The target is a bacterial protein of the glyoxalase/bleomycin resistance/extradiol dioxygenase family. Its binding site spans several strands and neighbouring loops, mixing acidic side chains with hydrophobic patches and exposed backbone.

Target sequence: MARVQVALNVSNIDAAVDFYSRAFRATVHKRRPGYANFEIADPPMKLVLFEVNDRGEGSGNALNHIGIEVPTTEDVGEQDVALSDAGLEVRREDGMVCCHAQQDKLYVVDPDGLEWETYAVTDESPDGLALLGTDNCCA

The binder is a 116-residue nanobody, which starts as: EVQLQASGGGLVQAGGSLRLSCAASRSDFSKLRFGWYRQAPGKQRELVASILWGGTTNYPDSVKGRFAISRDNAENTVYLQMNSLKPEDTAVYYCNTKESGGPEFWGQGTQVTVSS

This is the structural model for those sequences.
Amino acid sequence: MARVQVALNVSNIDAAVDFYSRAFRATVHKRRPGYANFEIADPPMKLVLFEVNDRGEGSGNALNHIGIEVPTTEDVGEQDVALSDAGLEVRREDGMVCCHAQQDKLYVVDPDGLEWETYAVTDESPDGLALLGTDNCCA
Amino acid sequence: EVQLQASGGGLVQAGGSLRLSCAASRSDFSKLRFGWYRQAPGKQRELVASILWGGTTNYPDSVKGRFAISRDNAENTVYLQMNSLKPEDTAVYYCNTKESGGPEFWGQGTQVTVSS
Repeated sequence: MARVQVALNVSNIDAAVDFYSRAFRATVHKRRPGYANFEIADPPMKLVLFEVNDRGEGSGNALNHIGIEVPTTEDVGEQDVALSDAGLEVRREDGMVCCHAQQDKLYVVDPDGLEWETYAVTDESPDGLALLGTDNCCA
Repeated sequence: EVQLQASGGGLVQAGGSLRLSCAASRSDFSKLRFGWYRQAPGKQRELVASILWGGTTNYPDSVKGRFAISRDNAENTVYLQMNSLKPEDTAVYYCNTKESGGPEFWGQGTQVTVSS
């Protein structure tokens, strides 16, 4: 039920969607301007694509962040405890409408600045919900 | 979007100190994490200090013990205190921020020149 999330920066969302649809023989799960994601079943993976103006060439700016999608908010809370007990600074953001879904989530950052998130989707199609928190978007 | 303004660069003699400031234009400052980077001519940009939302810091060995990053959430400002400066610290220094789960934002660079 849990699955790995990989979030990539891409220079052109249409070209990236075409490539990854073919590479994984998958169809887009959700698409918005400058954003798309795939839910790949085998191996289980949430692939998220962000179109960014400063992507550049090569792999140096390819990775936006990485994470784990978990089934429930309770699972996020269990990870919060586990990561905090391991001595890591954890950032919680619950009830955020981000990437066109309502999510409860946490973040940790590795020593090189790579962001890891653990999140649970609480409402896939939030209609009429007020945005809680800042402009930041998630995976 | 976040606008960052870095300042405080200049010319300083080896062994001296300098404090850089990075002012952020956004009221949700406490949700941001920050880094200071530097780039010397012909070299890749490198991280010299980072600070998380709650103040956890990290430094590469090249500056550890000499540089200190801090944040003032009331003033929406991040600082880099640079002590025991060496000629090899000469570079353009940049601050950046990242919104969790979102894009990076970069400030304009400020020149630091350390003379021998």

All structures and binding effects described here are computed predictions, and none is measured. Residues are numbered sequentially along each chain, without an antibody numbering scheme.

In the starting model, the binder's CDR1 supplies R33, which forms a salt bridge with target E115. CDR2 covers target E89, R91 and V109, while CDR3 reaches target N64, Y107 and E115.

Does S100A, in the binder's CDR3, improve complementarity at the interface?

Result: Yes, predicted binding improves. Serine rests against target Y107 and hydrogen-bonds to target E115. Alanine keeps only the packing, while binder K98 gains a salt bridge to E115 and binder K31 slips off target R91. Removing the hydroxyl may free the carboxylate for a charged partner. The swap is carried forward.

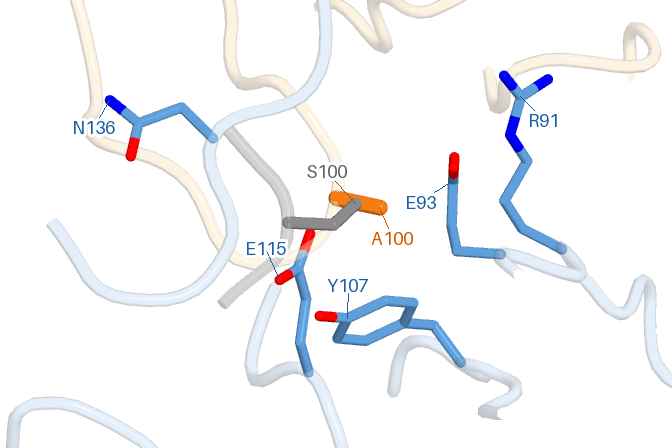
S100A beside target R91, Y107 and E115, with the old side chain gray, the new one orange and target residues blue. Each close-up shows one of several predicted models, with close polar atoms joined by dashes; the text counts only contacts that most of the models share.

Does the N58Y candidate, altered in CDR2, bind more tightly than the best design so far?

Result: No, it is predicted to bind about as tightly. Asparagine hydrogen-bonds to the backbone of target P111. Tyrosine bonds instead to the backbone of target V109 and lies against target D110 and P111. The exchange appears roughly even despite the added packing, and the candidate is set aside.

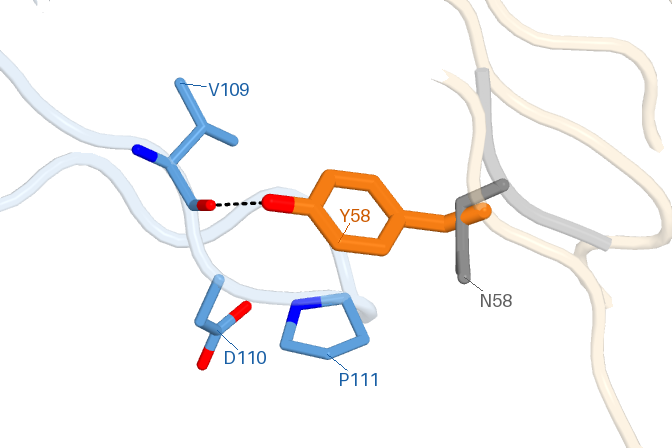
N58Y beside target V109, D110 and P111.

Is the CDR2 pair G54K/N58Y expected to increase affinity?

Result: No; a large decrease is expected. Binder G54 normally bonds through its backbone to target E89, but this candidate cannot be placed reliably on the target. Since N58Y alone is neutral, G54K is the likely cause. Lysine might seem suited to a nearby glutamate, but the loop may need a backbone shape that glycine adopts more easily.

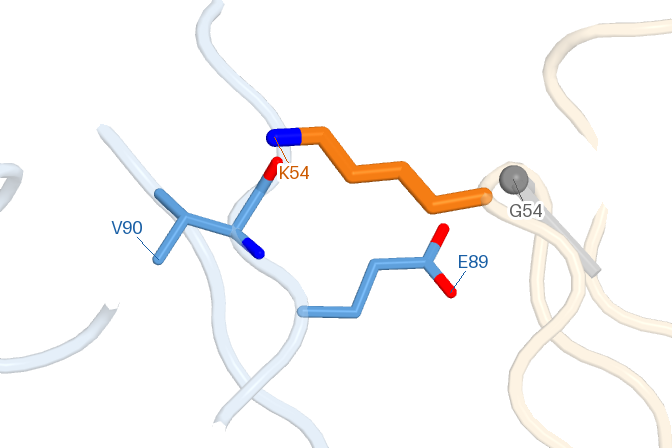
G54K overlaid on the earlier pose, near target E89 and V90.

Where does N58Y/E104Q stand relative to the best design so far?

Result: Ahead, in predicted binding. Binder Y58 repeats its contacts with target V109, D110 and P111. In CDR3, E104 has no stable partner, whereas glutamine hydrogen-bonds to target N61. Elsewhere, binder K31 returns to target R91, framework L47 meets target D112, and the backbone of binder G102 bonds to target N64.

Comparison with N58Y alone credits the gain to E104Q, at least alongside tyrosine. Both the new bond and the removal of a negative charge near an acidic site may help. Both swaps join S100A in the best design so far.

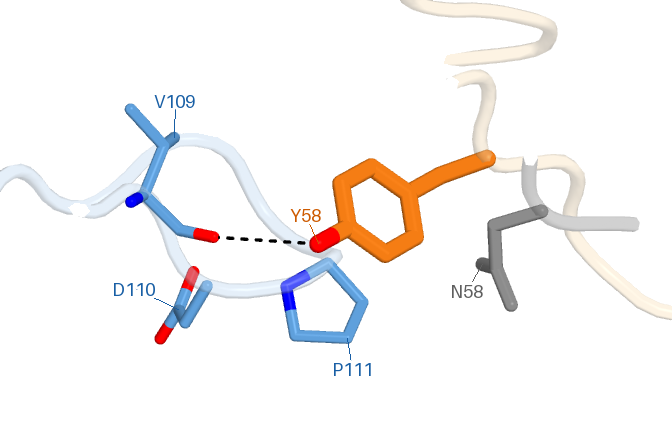
The N58Y swap of N58Y/E104Q, with target V109, D110 and P111.

Could R33W/E99H, in CDR1 and CDR3, cost the binder some of its grip?

Result: Yes, the predicted grip loosens greatly. Binder R33 pairs with target E115, packs against it and target V109, and bonds to the backbone of target G113. Binder E99 only grazes E115. Tryptophan cannot replace the salt bridge, a plausible cause, but no dependable pose emerges and neither swap is tested alone.

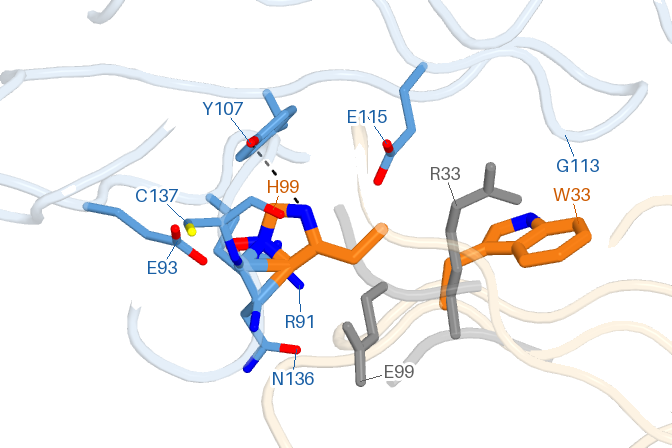
R33W/E99H with target Y107, G113 and E115.

True or false: the CDR3 candidate A100G/G101P binds less tightly than the best design so far.

Result: True, it is predicted to bind far less tightly. Glycine gives up most of alanine's packing against target Y107. Proline reaches target F50, H65 and Y107, and the backbone bond at its position switches from target E115 to N64. The binder also loses the K98 salt bridge and the L47 and G102 contacts. Together, the swaps may reshape the loop at a cost the new packing cannot repay.

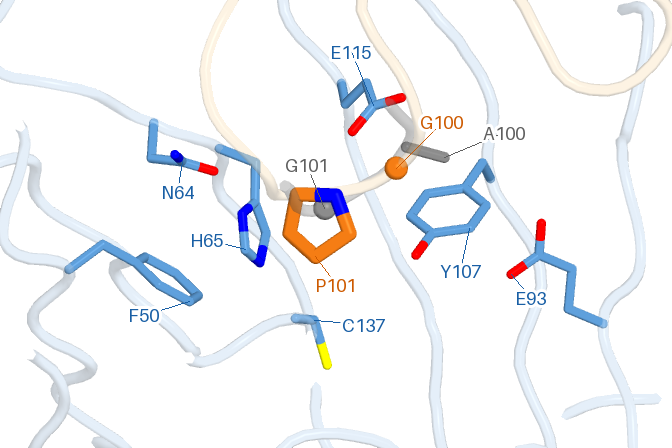
A100G/G101P with target F50, N64, H65, Y107 and E115.

Does G55Q, in CDR2, improve the fit to the target?

Result: No, predicted binding worsens. Glycine and glutamine both merely brush target E89. Binder W53 gains packing against that glutamate, but binder L47 and G102 lose their contacts with target D112 and N64. The local contacts do not explain the decline, though a shift in the binder's seating might.

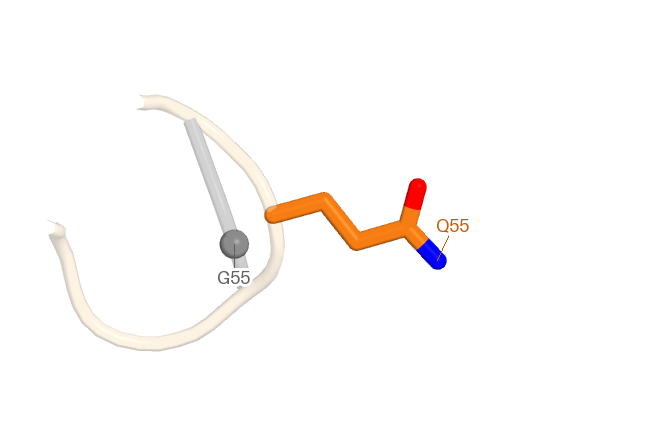
G55Q with the old binder overlaid on the new pose and no target residue near enough to draw.

Does the A100I candidate bind more tightly than the best design so far?

Result: No, far less tightly in the model. Isoleucine keeps alanine's contact with target Y107 and adds target R91. However, binder Y58 loses its bond to the backbone of target V109, and the binder's L47 and G102 contacts disappear. The branched side chain probably takes up too much room, displacing other parts of the interface.

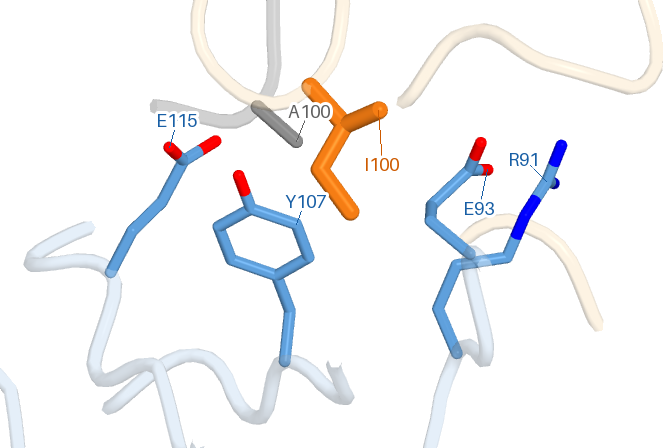
A100I with target R91, E93, Y107 and E115.

Is G101N, in CDR3, expected to raise the binder's affinity?

Result: No; a steep drop is expected. Glycine bonds through its backbone to target E115, and with asparagine there is no convincing bound arrangement. This close approach may depend on glycine's small size or backbone freedom.

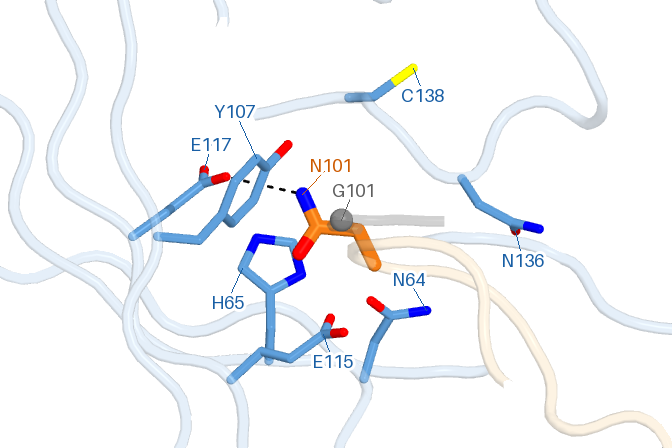
G101N with target N64, H65, Y107 and E115.

Where does R33S/L52V, in CDR1 and CDR2, stand against the best design so far?

Result: Far behind in predicted binding, with its placement uncertain. Serine lacks the charge and reach that connect binder R33 to target E115 and G113. Valine is shorter than binder L52, which lies against target E89 and V109. Either loss could matter, and their shares cannot be separated.

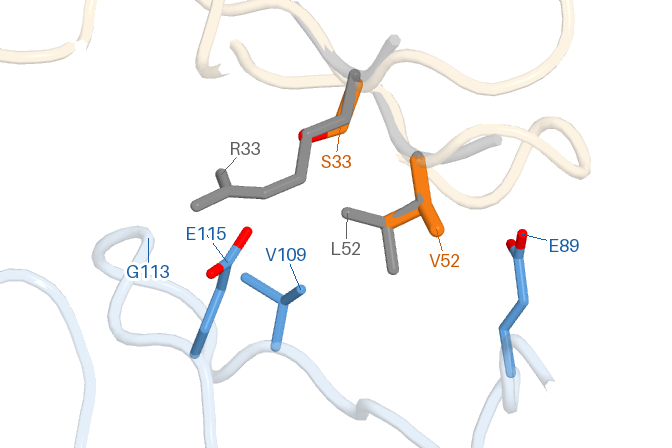
R33S/L52V overlaid on the earlier pose, with target E89, V109, G113 and E115.

Could K31P/K98D, in CDR1 and CDR3, weaken the binder's hold?

Result: Yes, the computed hold weakens sharply, and the new contacts cannot be assigned. Before the swaps, binder K31 leans on target R91, while binder K98 hydrogen-bonds to target N64 and pairs with target E115. Aspartate may repel that glutamate, and proline may distort CDR1.

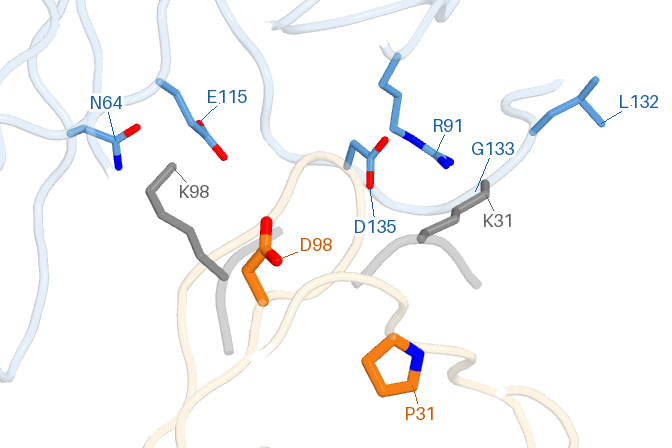
K31P/K98D overlaid on the earlier pose, with target N64, R91 and E115.

True or false: W53Y/K98R, in CDR2 and CDR3, binds less tightly than the best design so far.

Result: True, predicted binding is much weaker. Binder W53 covers target R91 and V109 and makes a backbone bond to target E89, while binder K98 links target N64 and E115. The swaps preserve aromatic character and positive charge, yet yield no trustworthy pose. Exact shape seems to matter at one or both positions.

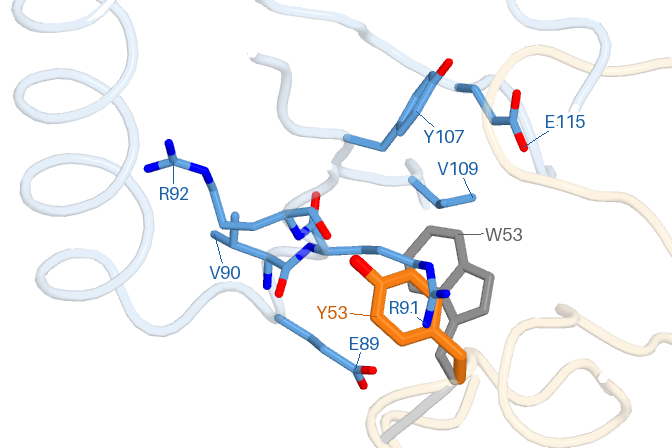
W53Y overlaid on the earlier pose, with target E89, R91, Y107 and V109.

Does Y58K/E99R improve complementarity with the target?

Result: No, predicted binding worsens greatly. Lysine touches target P111 and bonds to its backbone, but gives up tyrosine's contacts with target V109 and D110. Arginine replaces a scarcely engaged glutamate and forms a salt bridge with target D135, while the binder's L47 and G102 contacts vanish. Added positive charge apparently cannot offset the lost fit.

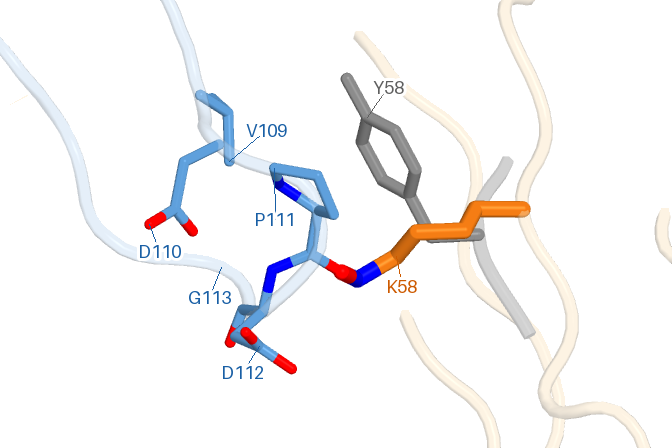
Y58K with target V109, D110, P111 and D112.

Does the CDR3 candidate K98R/E99R bind more tightly than the best design so far?

Result: No, it is predicted to bind less tightly. Binder R98 retains the salt bridge to target E115 but loses lysine's packing and its hydrogen bonds to target N64. Binder G102 also lets go of N64, and binder R99, like the glutamate before it, hardly meets E115. Losing N64 may explain the decline, though neither swap is isolated.

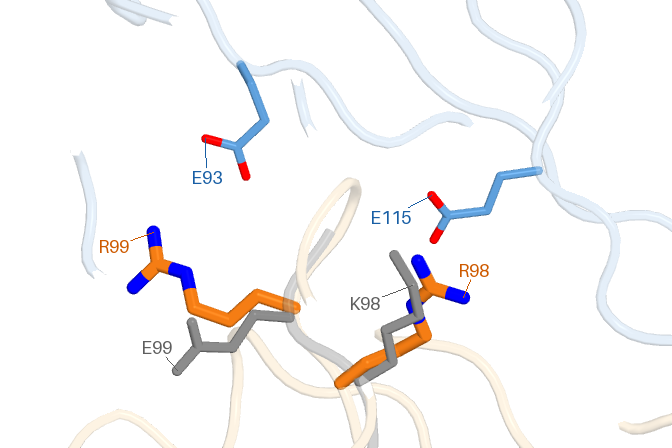
K98R/E99R near target E93 and E115, with the old binder overlaid on the new pose.

Is the CDR3 pair E99N/G101F expected to increase affinity?

Result: No; a large decrease is expected, and the model settles on no clear pose. Binder E99 has little contact to lose, whereas the backbone of binder G101 bonds to target E115. Crowding by phenylalanine would fit the other swaps at this glycine, although E99N may contribute.

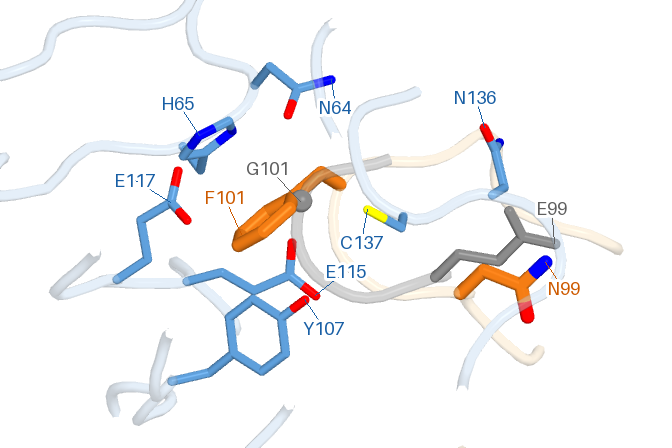
E99N/G101F with target N64, H65, Y107 and E115.

The best design overall is N58Y/S100A/E104Q. It is predicted to bind far better than the start, with moderate confidence in its modelled interface.

Final sequence: EVQLQASGGGLVQAGGSLRLSCAASRSDFSKLRFGWYRQAPGKQRELVASILWGGTTYYPDSVKGRFAISRDNAENTVYLQMNSLKPEDTAVYYCNTKEAGGPQFWGQGTQVTVSS

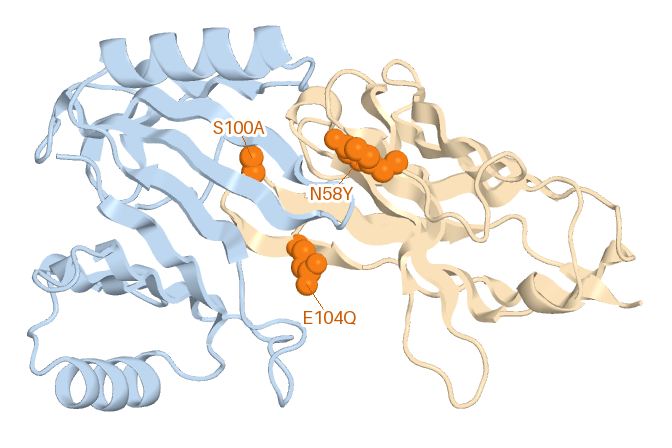
The final complex, with the target pale blue, the binder pale orange and the N58Y/S100A/E104Q side chains as orange spheres.

The predictions favor a binder that surrounds target E115 with R33, K98 and the backbone of G101, with lysine also holding target N64. In CDR2, they retain hydrophobic L52 and W53 over target V109, while G54 and T56 hydrogen-bond to target E89. Binder position 100 suits a small nonpolar alanine against target Y107, and position 104 suits neutral glutamine near target N61. Tyrosine and asparagine fare about equally at binder position 58.

The predictions argue against replacing binder glycines 54, 55 and 101, adding bulk at 100 or, on the evidence of paired swaps, disturbing R33 and K98. Extra packing or a new salt bridge brings no predicted benefit in candidates that also lose the binder's L47 and G102 contacts with target D112 and N64.